A nanobody against a zinc-finger domain-containing protein from Halodesulfovibrio spirochaetisodalis

The target, a transcription factor zinc-finger domain-containing protein, or possibly one domain of it: MVKYIEIEKSGQIYCSDCEQGWIKKFFLKKIKKDIFVCDECESLWFSLKGIILEQSDFFTGYLKRKGYITTEGFDDWDSILEDGDYVNFDEIKDFVEKHKIKVVVLE

The starting nanobody: QVQLVETGGGLVQTGGSLRLSCKASGRTSSILFMGWFRQAPGKERDFVAKIEWSDGSTTYADSVKGRFTISRDNASNMVYLLMNNLKPEDTAVYYCAAVVPDPRTRRGFFGKTYWGQGTQVTVSS

Modelled complex:
């Protein structure tokens, strides 16, 4: 479990692994589920709560292991993913408050 | 934003050779790599060859290694596929592809693939 989370004033959540990227939601069509990905270091989580509770996976590594993308790189991302929005802190605030996780707002 | 035009397809006898050309135009300065795919009737599009734009390194499908050579001319934004010792199994529509960075995220690590319309290669027995 992370000890704190960093957010923008507008609510975007910084990746706890690299502290530079924001967490974006995608719908992964092969498993019909949302996934959450750092847009800088490719840290990957399979749930909103997992961003706080779980170790990340590596986005392109996971997809290659599952055979959803190839090593050649000519993938059709529209057939693999649907883009969602960047995760906003409002989506996890009740969970963060319940577990008393420190929130740092960055400028 | 990138347009690709293939040329050089045609009819050739088993054991013969062809050279396919692909000219990239439009916003080509960001191309990361290019390649060739082929699609026989009723089959999925299969990878043939890839060339990295920065350093020229190449990758080939096992079925074409030693017979096909991918190359490039950076000055003209051309990619070539030299096909030697052609077999009836090589009969397909050949597609050129190019990948550029895709601004799907703020920082981006996706590629966007552009495809040509294809050129027919037919190898007669």
């Amino acid at each position: 479990m992370v000890k704190y989370i960093e957010i923008e004033k507008s609510g975007q959540i910084y990746c706890s692994d690299c502290e530079q990227g924001w967490i974006k939601k995608f719908f992964l069509k092969k498993i019909k589920k949302d996934i959450f990905v750092c847009d800088e270091c490719e840290s990957l989580w399979f749930s909103l709560k997992g961003i706080i509770l779980e170790q990340s996976d590596f986005f392109t590594g996971y997809l290659k292991r599952k055979g959803y993308i190839t090593t050649e790189g000519f993938d059709d991302w529209d057939s693999i993913l649907e883009d969602g929005d960047y995760v906003n802190f409002d989506e996890i605030k009740d969970f963060v408050e319940k577990h008393k996780i420190k929130v740092v707002v960055l400028e | 934003q990138v347009q690709l035009v293939e040329t050089g397809g045609g009819l050739v006898q088993t054991g013969g050779s062809l050279r396919l050309s692909c000219k990239a135009s439009g916003r080509t300065s960001s191309i990361l790599f290019m390649g060739w795919f082929r699609q026989a009737p009723g089959k999925e599009r299969d990878f043939v060859a890839k060339i990295e734009w920065s350093d020229g390194s190449t990758t080939y499908a096992d079925s074409v290694k030693g017979r096909f050579t991918i190359s490039r001319d950076n000055a003209s934004n051309m990619v070539y596929l030299l096909m030697n010792n052609l077999k009836p199994e090589d009969t397909a529509v050949y597609y050129c592809a190019a990948v550029v960075p895709d601004p799907r995220t703020r920082r981006g690590f996706f590629g966007k693939t552009y495809w040509g319309q294809g050129t027919q290669v037919t190898v007669s027995s």

All structures and binding effects here are computed, and none has been measured. Residues are numbered sequentially along each chain, without an antibody numbering scheme.

The site has three parts. The target's Phe74 sits on a loop, surrounded by the binder's Phe33 in CDR1, Phe37 in the framework, Lys50 in CDR2, and Ala97, Val99 and Thr113 in CDR3. The target's Phe26, Phe59, Trp77 and Leu81 form a hydrophobic patch that receives the binder's Phe110. Nearby lie the target's acidic Asp39, Glu40, Glu42, Asp78 and Asp83, facing a stretch of CDR3 that carries Arg104, Arg106 and Arg107.

Mutant 1. With F109Y in CDR3, affinity for the target is predicted to decrease. The binder's Phe109 lies against the target's Asp39, Glu42 and Phe59. Tyrosine hydrogen-bonds to the backbone of Glu40 and Cys41 but leaves Phe59, and the polar gain apparently does not repay the lost aromatic contact.

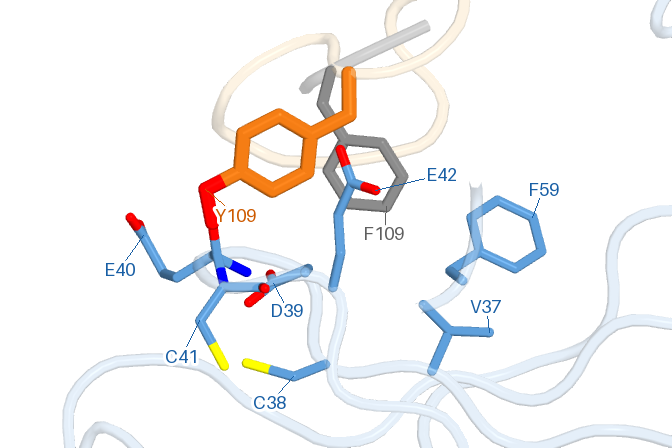
F109Y near Glu40, Cys41 and Phe59, with the old side chain gray, the new one orange and the target's residues blue. Here and below, any dashes link polar atoms that lie close in one sampled model; the description keeps to bonds found in a majority of the models.

Mutant 2. Versus the best design so far, still the starting nanobody, T113V is predicted to bind better. Valine gives up threonine's hydrogen bond to the backbone of the target's Asp75 and keeps the contact with Phe74. A methyl in place of the hydroxyl probably suits that ring's surroundings. The swap is carried forward.

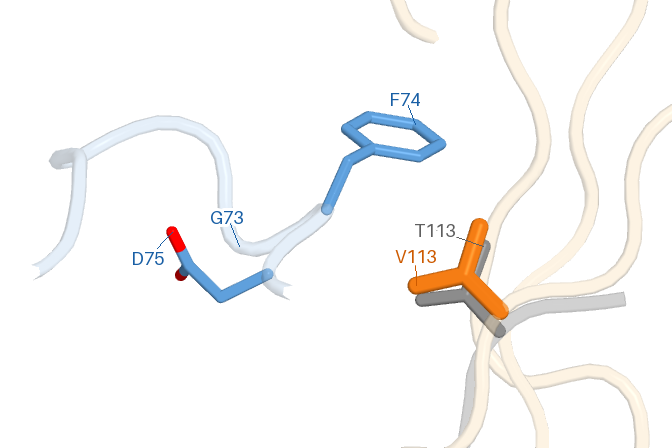
T113V beside the target's Gly73, Phe74 and Asp75.

Mutant 3. After T105N and F110Y, both in CDR3, the computed affinity is much lower. The binder's Asn105 loses threonine's contact with the target's Asp39, while Tyr110 keeps only Trp77 of the hydrophobic patch. A hydroxyl may be unwelcome there, though either swap could be responsible.

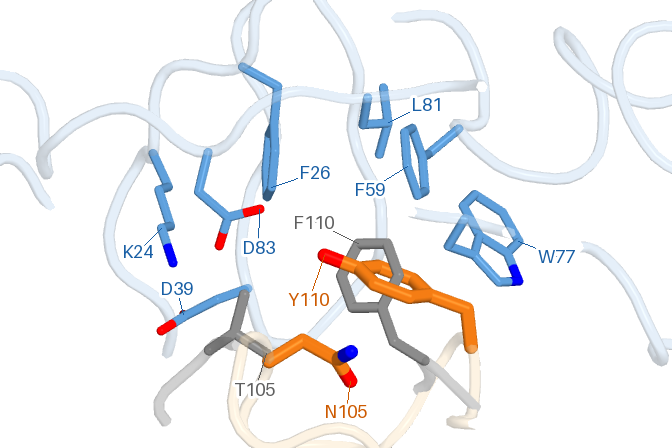
T105N and F110Y with the target's Phe26, Asp39, Phe59, Trp77 and Leu81.

Mutant 4. As far as predicted binding goes, T105L with R107L is highly detrimental. The binder's residue 105 moves from the target's Asp39 to Phe26. Leu107 still touches Glu40 but cannot form arginine's salt bridge, and the binder's Arg106 takes up that partner while leaving Gln20 and Trp22. Two new leucines are plausibly a poor match for this acidic surface.

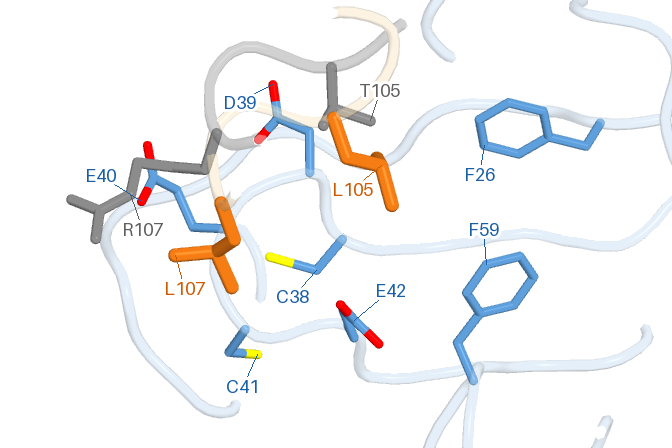
T105L and R107L near the target's Phe26, Asp39, Glu40 and Cys41, with the old binder laid onto the new pose.

Mutant 5. For F33R with F110I, the computed verdict is about neutral. In CDR1, Arg33 stays against the target's Phe74 and adds a hydrogen bond to the backbone of Gly73. The binder's Ile110 holds Phe26, Phe59 and Trp77 but misses Leu81. Both swaps may be tolerated, or their effects may cancel, and neither is kept at this point.

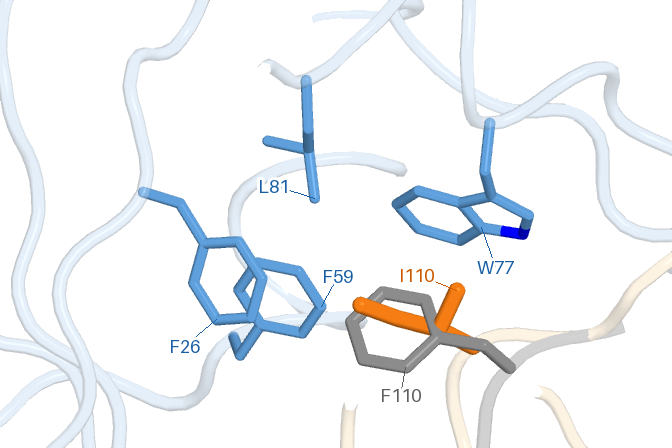
F110I among the target's Phe26, Phe59, Trp77 and Leu81.

Mutant 6. Within the binder, F33Y with V99A sharply decreases the predicted affinity. Tyr33 keeps phenylalanine's contacts and adds a hydrogen bond to the backbone of the target's Gly73. Ala99, in CDR3, no longer reaches the target's Phe74. A gap beside that ring is the likelier cost, although the swaps are not tested separately.

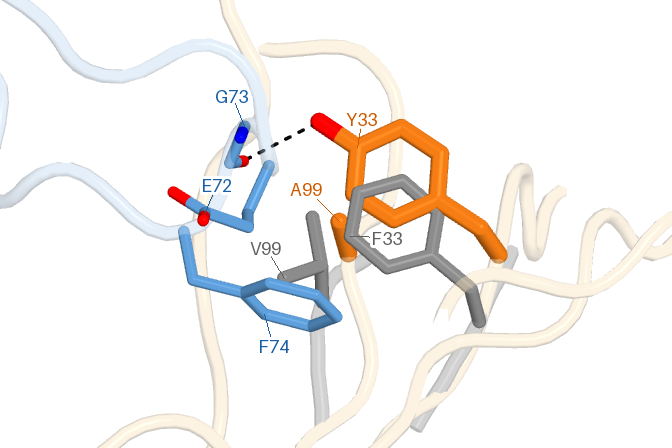
F33Y and V99A around the target's Glu72, Gly73 and Phe74.

Mutant 7. Given F33P and F110I, affinity is expected to fall. The binder's Ile110 reaches the whole hydrophobic patch here, while Pro33 touches the target's Phe74 but loses Gly73. The same isoleucine paired with Arg33 comes out level, which points to proline as the poorer choice at 33, perhaps because it cannot donate a hydrogen bond.

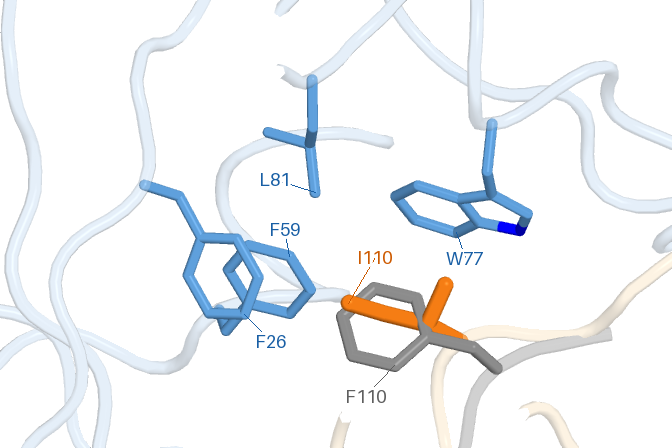
F110I against the target's Phe26, Phe59, Trp77 and Leu81.

Mutant 8. Compared with the best design so far, R106Y with F109Y binds far worse in the model. The binder's Arg106 forms a salt bridge with the target's Asp39 and reaches Gln20 and Trp22. Tyr106 gives these up and turns toward Phe59 and Trp77, while Tyr109 leaves Phe59 for Thr60. The binder's Phe110 also loses Phe26, so the new rings seem to rearrange the loop.

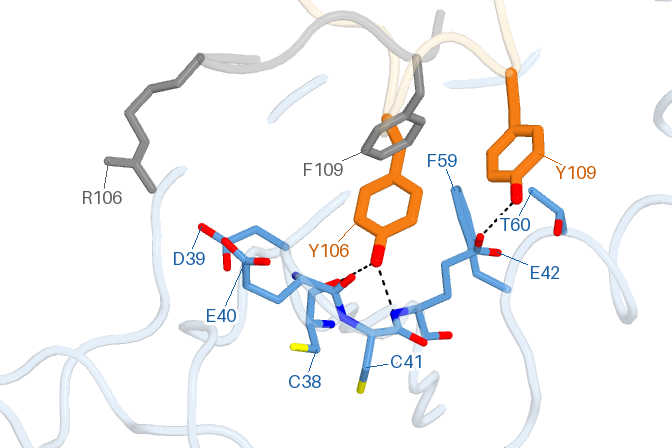
R106Y and F109Y near the target's Asp39, Glu42, Phe59 and Thr60, with the old binder laid onto the new pose.

Mutant 9. After F33R and V113S, the modelled affinity is lower. The binder's Arg33 again bonds to the backbone of the target's Gly73. Ser113 hydrogen-bonds to the backbone of Phe74 and Asp75 but gives up valine's nonpolar contact with Phe74. Taken with T113V, this suggests that hydrophobic contact is worth more than hydrogen bonds at 113.

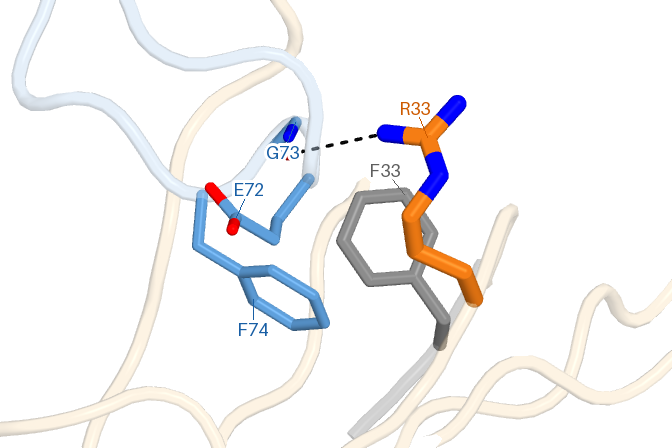
F33R beside the target's Glu72, Gly73 and Phe74.

Mutant 10. For binding the target, R106W with F109R is predicted to be very damaging. The binder's Trp106 spreads over the target's Lys24, Phe26, Val37 and Phe59, but has no charge to offer Asp39. Arg109 gains a salt bridge with Glu42 and leaves Phe59, while the binder's Arg104 loses Lys24 and Asp83. Exchanging the charged and aromatic positions seems to unsettle the loop.

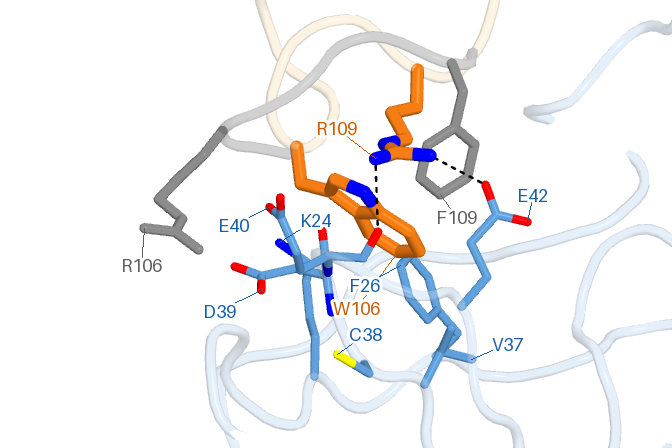
R106W and F109R near the target's Lys24, Phe26, Asp39 and Glu42, with the old binder laid onto the new pose.

Mutant 11. For F33Y with V99Q, the computed verdict is a large loss. The binder's Tyr33 keeps the target's Phe74 but loses Gly73. Gln99 still touches Phe74 and bonds to its backbone, yet brings a polar amide into a largely nonpolar cluster. Both mutants that replace Val99 also carry Tyr33, so the blame cannot be divided.

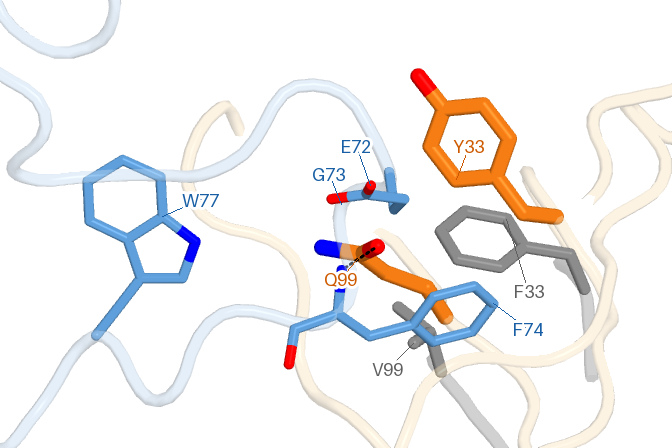
F33Y and V99Q around the target's Gly73, Phe74 and Trp77.

Mutant 12. In the binder, F33L with R106K reduces the predicted affinity. Leu33 keeps the target's Phe74 and loses Gly73. Lys106 lies near Asp39 and Glu40, but without arginine's salt bridge or its reach to Gln20 and Trp22. Positive charge alone may not replace the broad guanidinium group, though the leucine could also contribute.

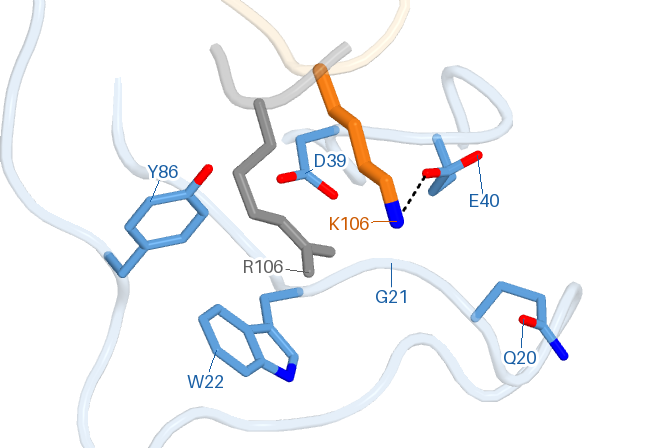
R106K with the target's Gln20, Trp22, Asp39 and Glu40.

Mutant 13. With F110V, affinity will probably decrease. The binder's Val110 touches the target's Phe59 and Trp77 but falls short of Phe26 and Leu81. It has the hydrophobic character for this patch and seems simply too small to span it.

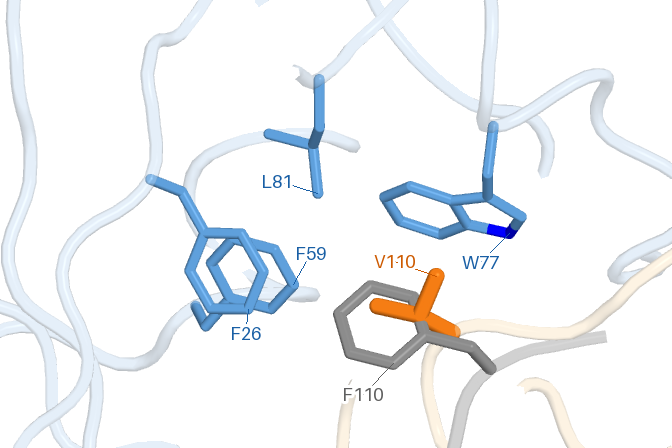
F110V facing the target's Phe26, Phe59, Trp77 and Leu81.

Mutant 14. Versus the best design so far, G111P in CDR3 is predicted to bind far worse. The binder's Gly111 only grazes the target's Asp75 and Trp77. Proline rests against Trp77, but the binder's Phe109 comes away from Phe59. The contacts hardly explain so large a drop; perhaps the stiffer backbone sits badly next to the bulky Phe110.

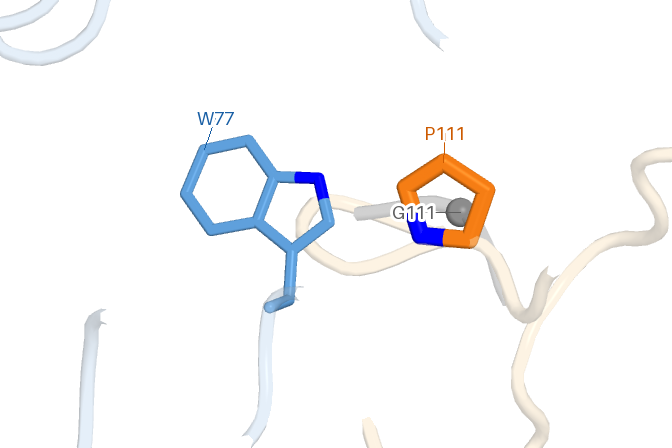
G111P beside the target's Trp77.

Mutant 15. After F110I and G111P together, the predicted affinity is higher. The binder's Ile110 covers the whole hydrophobic patch and Pro111 meets the target's Trp77. The binder's Phe109 keeps Phe59 and adds Val37, and Arg106 and Arg107 form backbone-to-backbone hydrogen bonds with the target's Asp39. Only the isoleucine separates this from mutant 14, so its smaller side chain plausibly lets the stiffened loop settle. Both swaps join Val113.

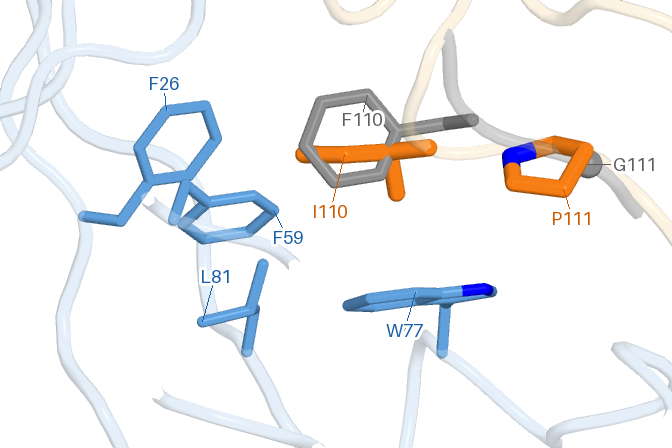
F110I and G111P with the target's Phe26, Phe59, Trp77 and Leu81.

Mutant 16. As far as computed binding goes, F33R with D102S is beneficial. The binder's Arg33 keeps the target's Phe74 and hydrogen-bonds to the backbone of Gly73. Residue 102, in CDR3, has no lasting target contact before or after. Both swaps make the binder more positive, which may suit an acidic site, but neither can be credited alone. Both are carried forward.

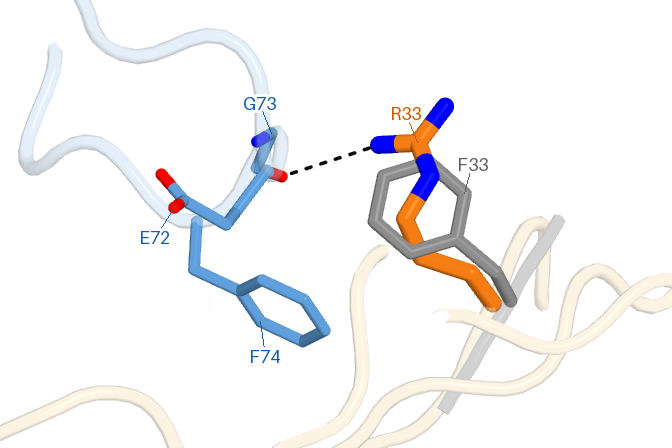
F33R near the target's Glu72, Gly73 and Phe74.

Mutant 17. For I110Y, the predicted verdict is a large loss. Tyrosine keeps all of isoleucine's partners and even hydrogen-bonds to the target's Glu42. However, the binder's Arg107 loses its hydrogen bonds to the backbone of Asp39 and Glu40, although it gains a salt bridge with Glu40. As in mutant 14, an aromatic ring next to Pro111 may force the loop out of position.

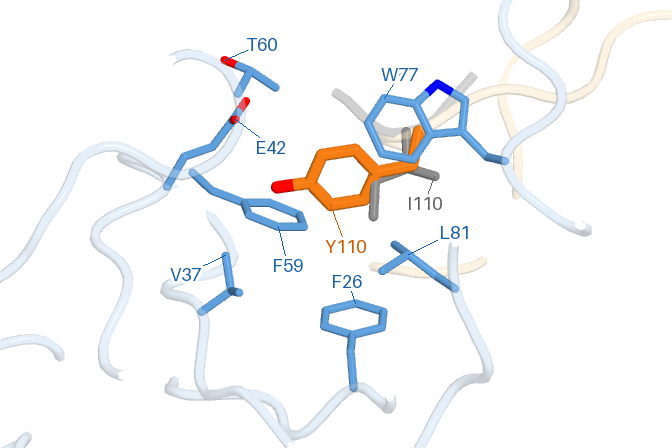
I110Y among the target's Phe26, Glu42, Phe59, Trp77 and Leu81.

The best design overall is mutant 16, carrying F33R, D102S, F110I, G111P and T113V. It is predicted to bind far better than the starting nanobody, and its interface is modelled with confidence.

Its sequence: QVQLVETGGGLVQTGGSLRLSCKASGRTSSILRMGWFRQAPGKERDFVAKIEWSDGSTTYADSVKGRFTISRDNASNMVYLLMNNLKPEDTAVYYCAAVVPSPRTRRGFIPKVYWGQGTQVTVSS

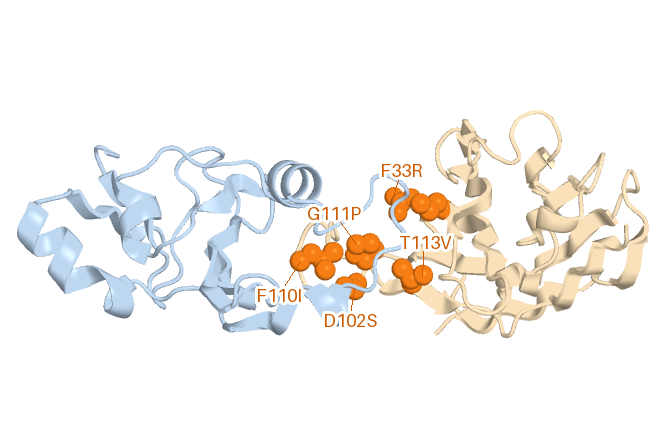
The whole final complex, with the target pale blue, the binder pale orange and the side chains that differ from the start as orange spheres.

The predictions favor a binder that surrounds the target's Phe74 with mostly nonpolar side chains, including Phe37, Ala97, Val99 and Val113. Arginine fits at the binder's position 33, where it touches that ring and bonds to the neighboring backbone, though its gain appears only together with Ser102. On the target's Phe26, Phe59, Trp77 and Leu81, they favor the binder's Ile110 and Pro111 as a pair, with Phe109 alongside on Phe59. For the target's acidic residues, they favor keeping the binder's arginines, with Arg104 at Asp78 and Asp83, Arg106 at Asp39, and Arg107 at Glu40 and Glu42.

In the binder, they argue against tyrosine at 109 or 110, valine at 110, an aromatic residue directly before Pro111, and a hydroxyl at 113. Replacing Val99, Thr105, Arg106 or Arg107 also looks risky, although each is changed only alongside another swap. Throughout, an added hydrogen bond is a poor guide to predicted affinity when it costs a hydrophobic contact or disturbs the fit of CDR3.